A tryptophan, with a phenylalanine four residues away on either side, marks the binding site on this target, a RelE/StbE family mRNA interferase toxin from a type II toxin-antitoxin system of unclassified Candidatus Micrarchaeota.

Target sequence: MSEYSLEFALGWESCFEKLDKGIRERVWKKIQQLKVLPHSRHLRQGFDFFVSEVGQYRIAYKVDEQRKVKVVHFVGDHKEYDKWLGL

Starting minibinder, 66 residues: SEEEERRRREEAVRILGDQLAMLVAMGYFKASRQLRAEAEKIMNDPRATAADLMRLLRKYYNKYLQ

Backbone model:
Amino acid sequence: MSEYSLEFALGWESCFEKLDKGIRERVWKKIQQLKVLPHSRHLRQGFDFFVSEVGQYRIAYKVDEQRKVKVVHFVGDHKEYDKWLGL
Amino acid sequence: SEEEERRRREEAVRILGDQLAMLVAMGYFKASRQLRAEAEKIMNDPRATAADLMRLLRKYYNKYLQ
Repeated sequence: MSEYSLEFALGWESCFEKLDKGIRERVWKKIQQLKVLPHSRHLRQGFDFFVSEVGQYRIAYKVDEQRKVKVVHFVGDHKEYDKWLGL
Repeated sequence: SEEEERRRREEAVRILGDQLAMLVAMGYFKASRQLRAEAEKIMNDPRATAADLMRLLRKYYNKYLQ
């Protein structure tokens, strides 16, 4: 079992701030768990992100295996997530 | 050197991202937005260095994150 550190892409805090407090707390807990969880589902077709879920919300991150870092890029509901991907 | 300054800037930017996230997680929304705005001014200033950004980051860390 590998342990990863966390980093946060610039701009992620804006989508995080928009969440209701209760959702923000649940999302933050899930993000801390990413340090020790297996990598979640990987997106395909030109997207280089892994996606974890908290209810209707999706957390997108990249993995840098050489540095053992998961870089959090986005959080939002399914509509915001599709818009962020350009779908 | 230019390479050393680039590495220092990259590290400062990583720390900035982490501090912004932590400020929001702790509920310091105004501080997060203010830090972001001040940091962007430094990053856009061709005369500013990574040391300038690190001084800003230390200021916010000491005040809000300890």

The binder's first helix lies against that aromatic group, Phe8, Trp12 and Phe16, while its second reaches the target's Glu13, Glu17 and Arg24. All structures and binding effects here are computed rather than measured. Each trial makes its swaps on the running best, initially the starting design.

## Trial 1: position 20

Is the Leu20 to Phe variant predicted to bind more strongly? No, it appears to bind far more weakly. Binder Leu20, on the first helix, rests against target Glu13, whereas the variant has no reliable bound position. A rigid ring may not fit where leucine does.

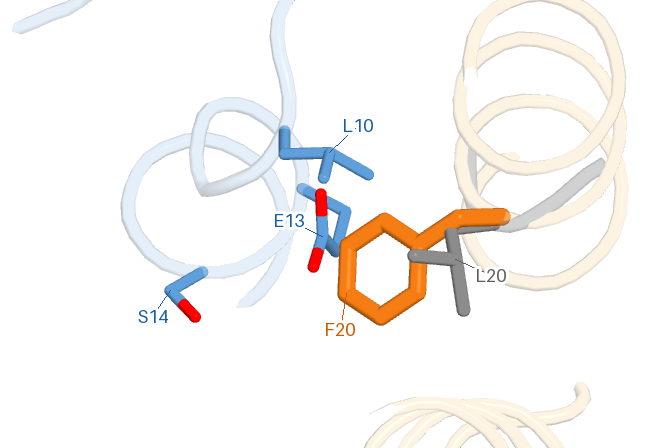
Leu20 (gray) to Phe (orange), overlaid on the earlier pose, with target Leu10, Glu13 and Ser14 in blue. Throughout, dashed lines are the polar contacts of just the one model drawn; the text goes by what most predictions agree on, which may be fewer bonds.

## Trial 2: positions 16 and 20

Do Leu16 to Met and Leu20 to Arg give better affinity than the running best has? No, predicted affinity is much poorer. These leucines touch target Leu10 and Glu13 respectively, and the variant cannot be placed with confidence. Arginine might seem to suit glutamate, but nonpolar packing may matter more here, though either swap could be responsible.

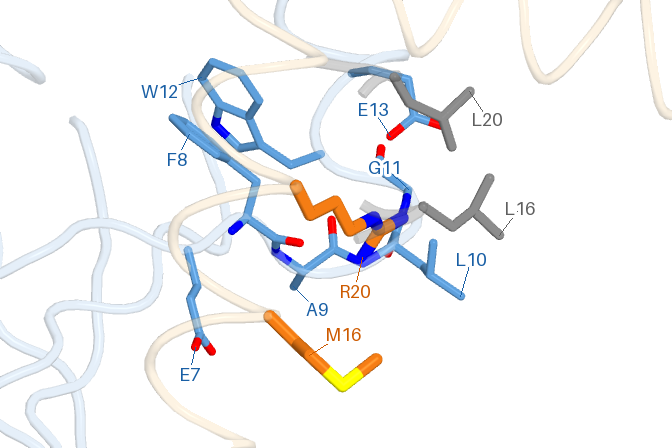
Leu16 to Met and Leu20 to Arg, overlaid on the earlier pose near target Leu10, Trp12 and Glu13.

## Trial 3: positions 18, 21 and 36

Asp18 to Thr, Ala21 to Leu and Arg36 to Leu: gain, loss or wash? A large predicted loss, with no convincing complex. Beforehand, binder Asp18 hydrogen-bonds to the backbone of target Phe8, Ala21 nestles against target Phe8 and Trp12, and Arg36 forms a salt bridge with target Glu13. Three interactions are at stake, so the cause cannot be singled out.

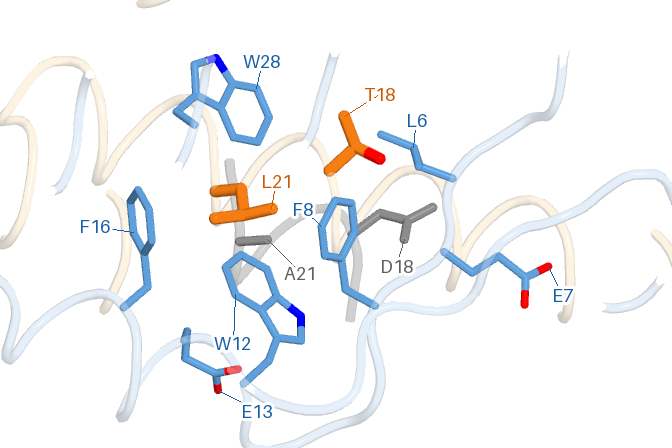
Ala21 to Leu and Asp18 to Thr, with target Phe8, Trp12, Phe16 and Trp28.

## Trial 4: positions 21 and 36

Is binding preserved with Ala21 to Met and Arg36 to Ala? No, modelled binding is greatly reduced, and the binder's placement becomes uncertain. Methionine may crowd target Phe8 and Trp12, while alanine cannot keep the salt bridge to target Glu13.

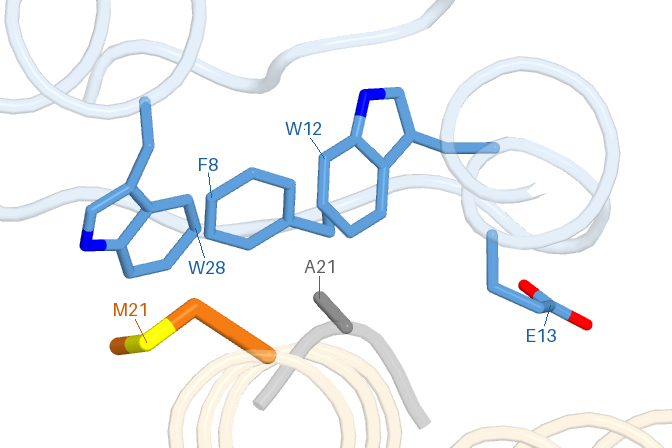
Ala21 to Met, with target Phe8, Trp12, Glu13 and Trp28.

## Trial 5: position 16

Would Leu16 to Tyr disrupt binding? Yes, severe disruption is predicted. Binder Leu16 meets Leu10 in a target loop, and with tyrosine no dependable arrangement emerges. That leucine pairing probably has little room for a larger ring with a polar tip.

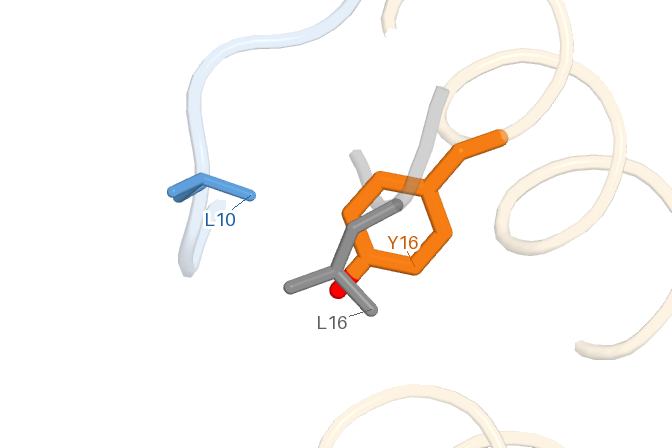
Leu16 to Tyr beside target Leu10.

## Trial 6: positions 24 and 33

Are Val24 to Ala and Arg33 to His likely to make the binder stickier? Yes, it is predicted to be stickier. Binder Val24 touches target Glu13, Phe16 and Glu17, while alanine reaches only Glu13. Histidine replaces the salt bridge to target Glu17 with a hydrogen bond, and binder Ala25 loses touch with target Phe16. These sparser contacts do not explain the gain. Both swaps enter the running best.

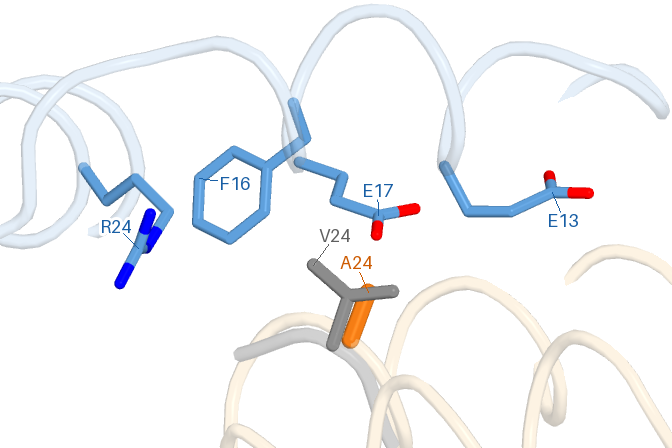
Val24 to Ala, with target Glu13, Phe16, Glu17 and Arg24.

## Trial 7: positions 9, 33 and 36

Is the variant with Arg9 to Met, His33 to Arg and Arg36 to Lys predicted to bind more strongly? Yes, it appears to. Binder Arg33 restores the salt bridge with target Glu17, Lys36 keeps the one with target Glu13, and binder Phe29 gains contact with target Phe16. Position 9 makes no lasting contact either way. The restored charge pair plausibly helps, but its effect is not isolated. All three swaps carry forward.

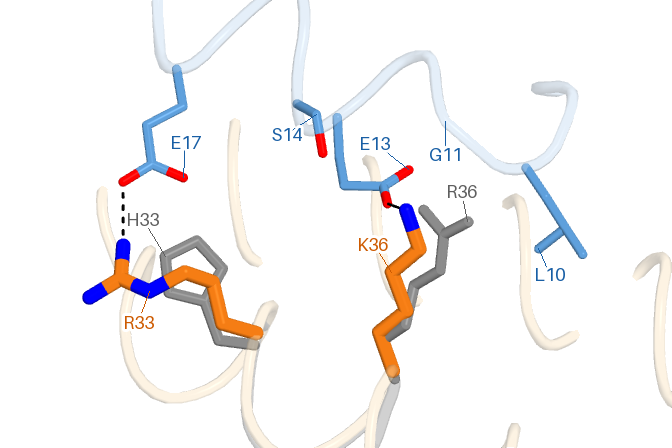
Arg36 to Lys and His33 to Arg, with target Glu13, Ser14 and Glu17.

## Trial 8: positions 8 and 17

Do Arg8 to Glu and Gly17 to Gln improve affinity? No, computed affinity is far poorer, and the binder finds no clear seat. Its Arg8 has no stable target contact, while its Gly17 grazes target Phe8 and Leu10. Adding a side chain there may push the helix away, although the charge reversal could also contribute.

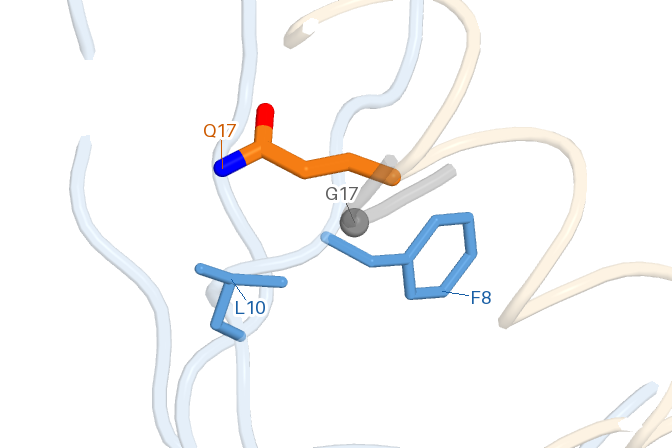
Gly17 to Gln beside target Phe8 and Leu10.

## Trial 9: position 29

Is Phe29 to Arg a gain, a loss or a wash? A heavy predicted loss. This second-helix ring lies against target Phe16, Glu17 and Arg24, and the variant lacks a trustworthy pose. Arginine probably gives up that packing while bringing positive charge toward the target's own arginine.

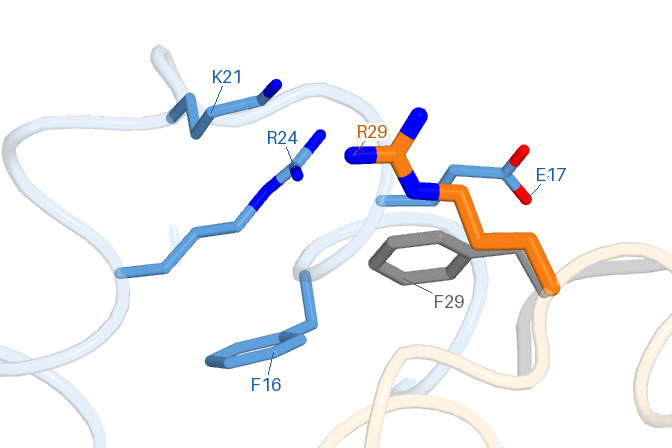
Phe29 to Arg, overlaid on the earlier pose near target Phe16, Glu17, Lys21 and Arg24.

## Trial 10: position 33

Does binding survive Arg33 to Lys? No, it is predicted to fall sharply. Both side chains form a salt bridge with target Glu17, so the contacts leave the drop unexplained. Keeping the charge does not guarantee a harmless swap.

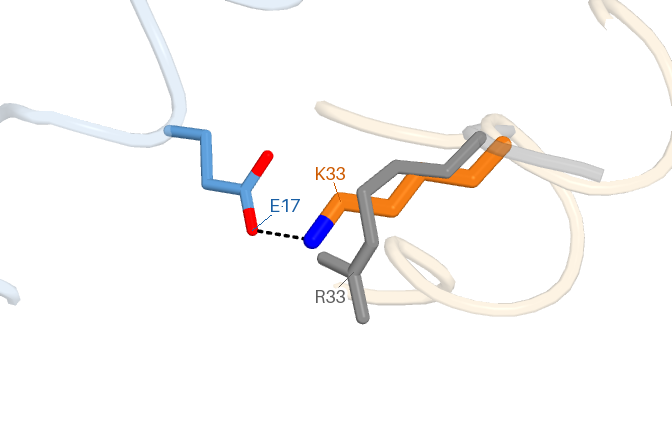
Arg33 to Lys beside target Glu17.

## Trial 11: positions 24 and 29

Would Ala24 to Val and Phe29 to Asp disrupt binding? No, modelled binding looks about the same. Aspartate loses the ring's contact with target Phe16 and sits near like-charged Glu17, but forms a salt bridge with target Arg24. Valine regains target Phe16 and Glu17. Elsewhere, binder Ala25 meets target Phe16, Lys36 hydrogen-bonds to target Ser14, and Val13 leaves target Leu10. Gains and losses may cancel, and neither swap is kept.

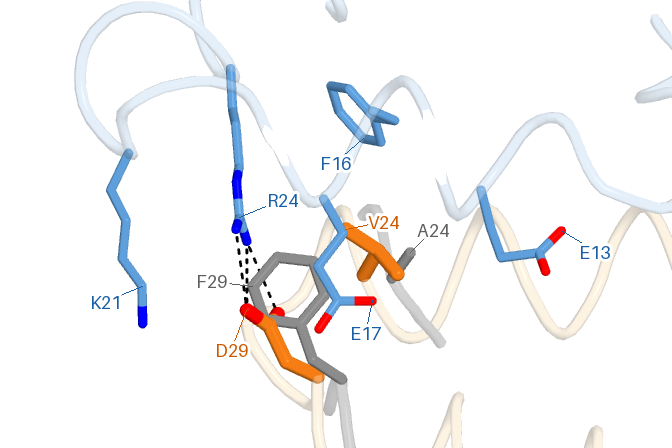
Phe29 to Asp and Ala24 to Val, with target Phe16, Glu17 and Arg24.

## Trial 12: positions 18 and 33

Should Asp18 to Leu and Arg33 to His make the binder stickier? No, it is expected to be much less sticky. Leucine touches target Phe8 but cannot hydrogen-bond to its backbone, and histidine trades the salt bridge with target Glu17 for a hydrogen bond and packing. Among other shifts, binder Phe29 leaves target Phe16. Either lost polar interaction could matter.

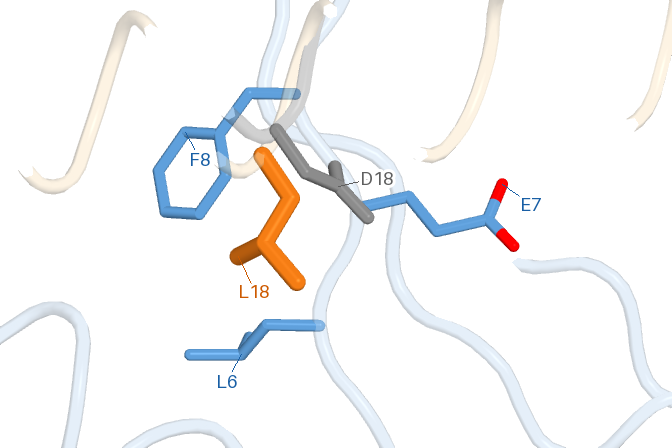
Asp18 to Leu beside target Leu6, Glu7 and Phe8.

## Trial 13: positions 18, 22 and 33

Do Asp18 to Glu, Met22 to Arg and Arg33 to Tyr strengthen predicted binding? No, it appears far weaker, with no well-defined complex. The longer glutamate may miss the backbone of target Phe8, arginine puts charge where binder Met22 leans on target Trp28, and tyrosine cannot form a salt bridge with target Glu17. Any of these might contribute.

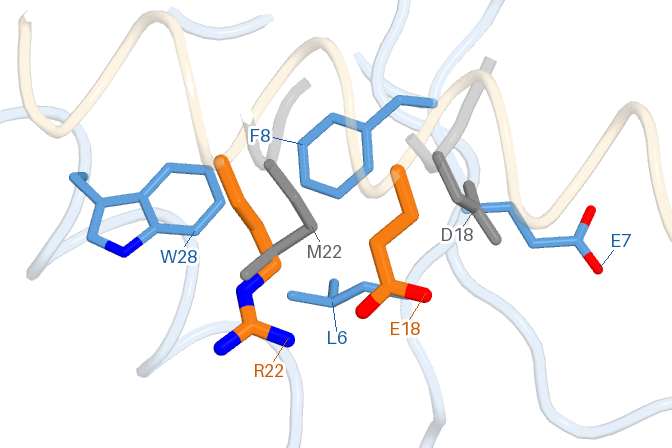
Asp18 to Glu and Met22 to Arg, with target Glu7, Phe8 and Trp28.

## Trial 14: positions 17, 18 and 36

Do Gly17 to Trp, Asp18 to Asn and Lys36 to Arg give better affinity? No, predicted affinity is much poorer, and the docking is uncertain. Asparagine could in principle keep the hydrogen bond to target Phe8, and binder Arg36 pairs with target Glu13 in the starting design. Suspicion falls, without proof, on bulky tryptophan crowding target Phe8 and Leu10.

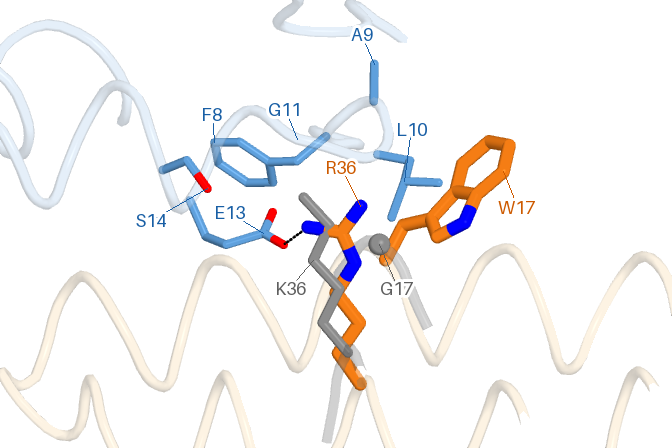
Lys36 to Arg and Gly17 to Trp, with target Phe8, Leu10 and Glu13.

## Trial 15: positions 16 and 33

Leu16 to Phe with Arg33 to Lys: gain, loss or wash? A large computed loss. The original residues engage target Leu10 and Glu17, while the variant has no credible placement. Lysine is already costly alone, so the ring's share is unknown.

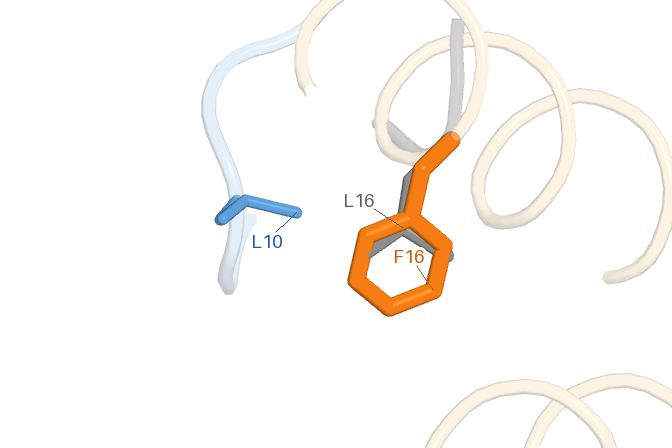
Leu16 to Phe beside target Leu10.

## Trial 16: position 18

Is binding preserved with Asp18 to Asn? It is predicted to be preserved and improved. Asparagine keeps the hydrogen bond to the backbone of target Phe8 and adds contact with target Glu7. A neutral amide of similar size probably suits this acidic neighbour better than aspartate does. The swap joins the running best, which suggests that the loss in trial 14 involves its companions.

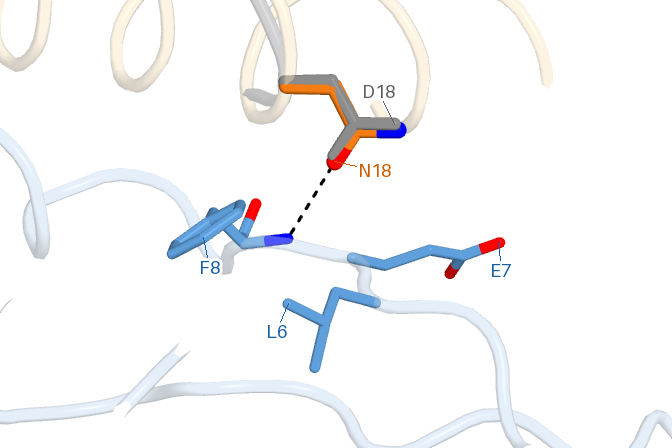
Asp18 to Asn beside target Leu6, Glu7 and Phe8.

## Trial 17: positions 13, 24 and 32

Are Val13 to Met, Ala24 to Arg and Ser32 to Lys likely to make the binder stickier? No, it is predicted to be far less sticky. The new arginine and lysine both form salt bridges with target Glu17, as binder Arg14 does with target Glu7. However, the new arginine approaches the target's Arg24, methionine only brushes target Leu10, and binder Phe29 loses its hold on target Phe16, Glu17 and Arg24. Extra charge pairs apparently fail to repay the lost packing.

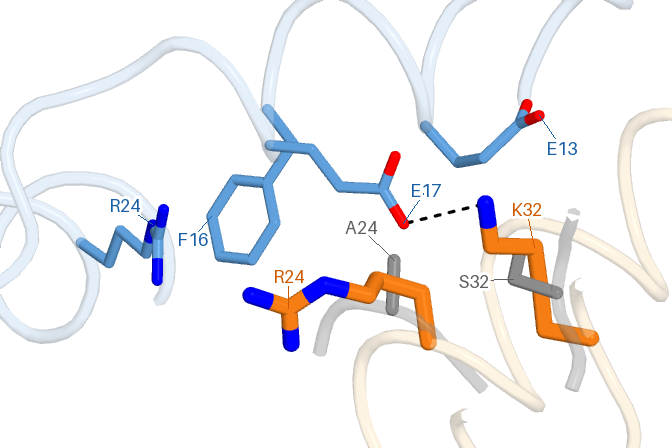
Ala24 to Arg and Ser32 to Lys, with target Glu13, Phe16, Glu17 and Arg24.

## What this target wants

The overall best comes from trial 16 and is predicted to bind far better than the start. It carries Arg9 to Met, Asp18 to Asn, Val24 to Ala and Arg36 to Lys.

Final sequence: SEEEERRRMEEAVRILGNQLAMLAAMGYFKASRQLKAEAEKIMNDPRATAADLMRLLRKYYNKYLQ

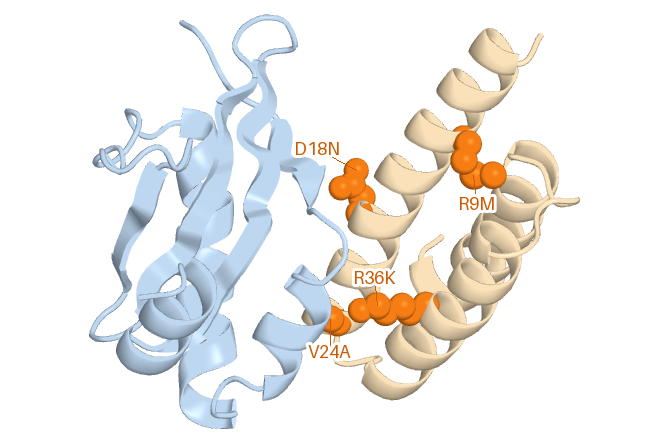
The final complex, with the target pale blue, the binder pale orange and side chains that differ from the start as orange spheres.

On the binder's first helix, the predictions favor leucines at 16 and 20 against target Leu10 and Glu13, and asparagine at 18 bonding to the backbone of target Phe8. They also lean toward small residues at 17, 21 and 24, although that evidence comes from combined swaps.

On the second helix, they favor arginine at 33 and a positive residue at 36, facing target Glu17 and Glu13. Phenylalanine suits position 29, though aspartate there is comparable when paired with valine at 24.

The predictions argue against aromatic rings at binder positions 16 and 20, bulk at 17 and 21, arginine at 29, lysine at 33, and new salt bridges that come at the expense of packing.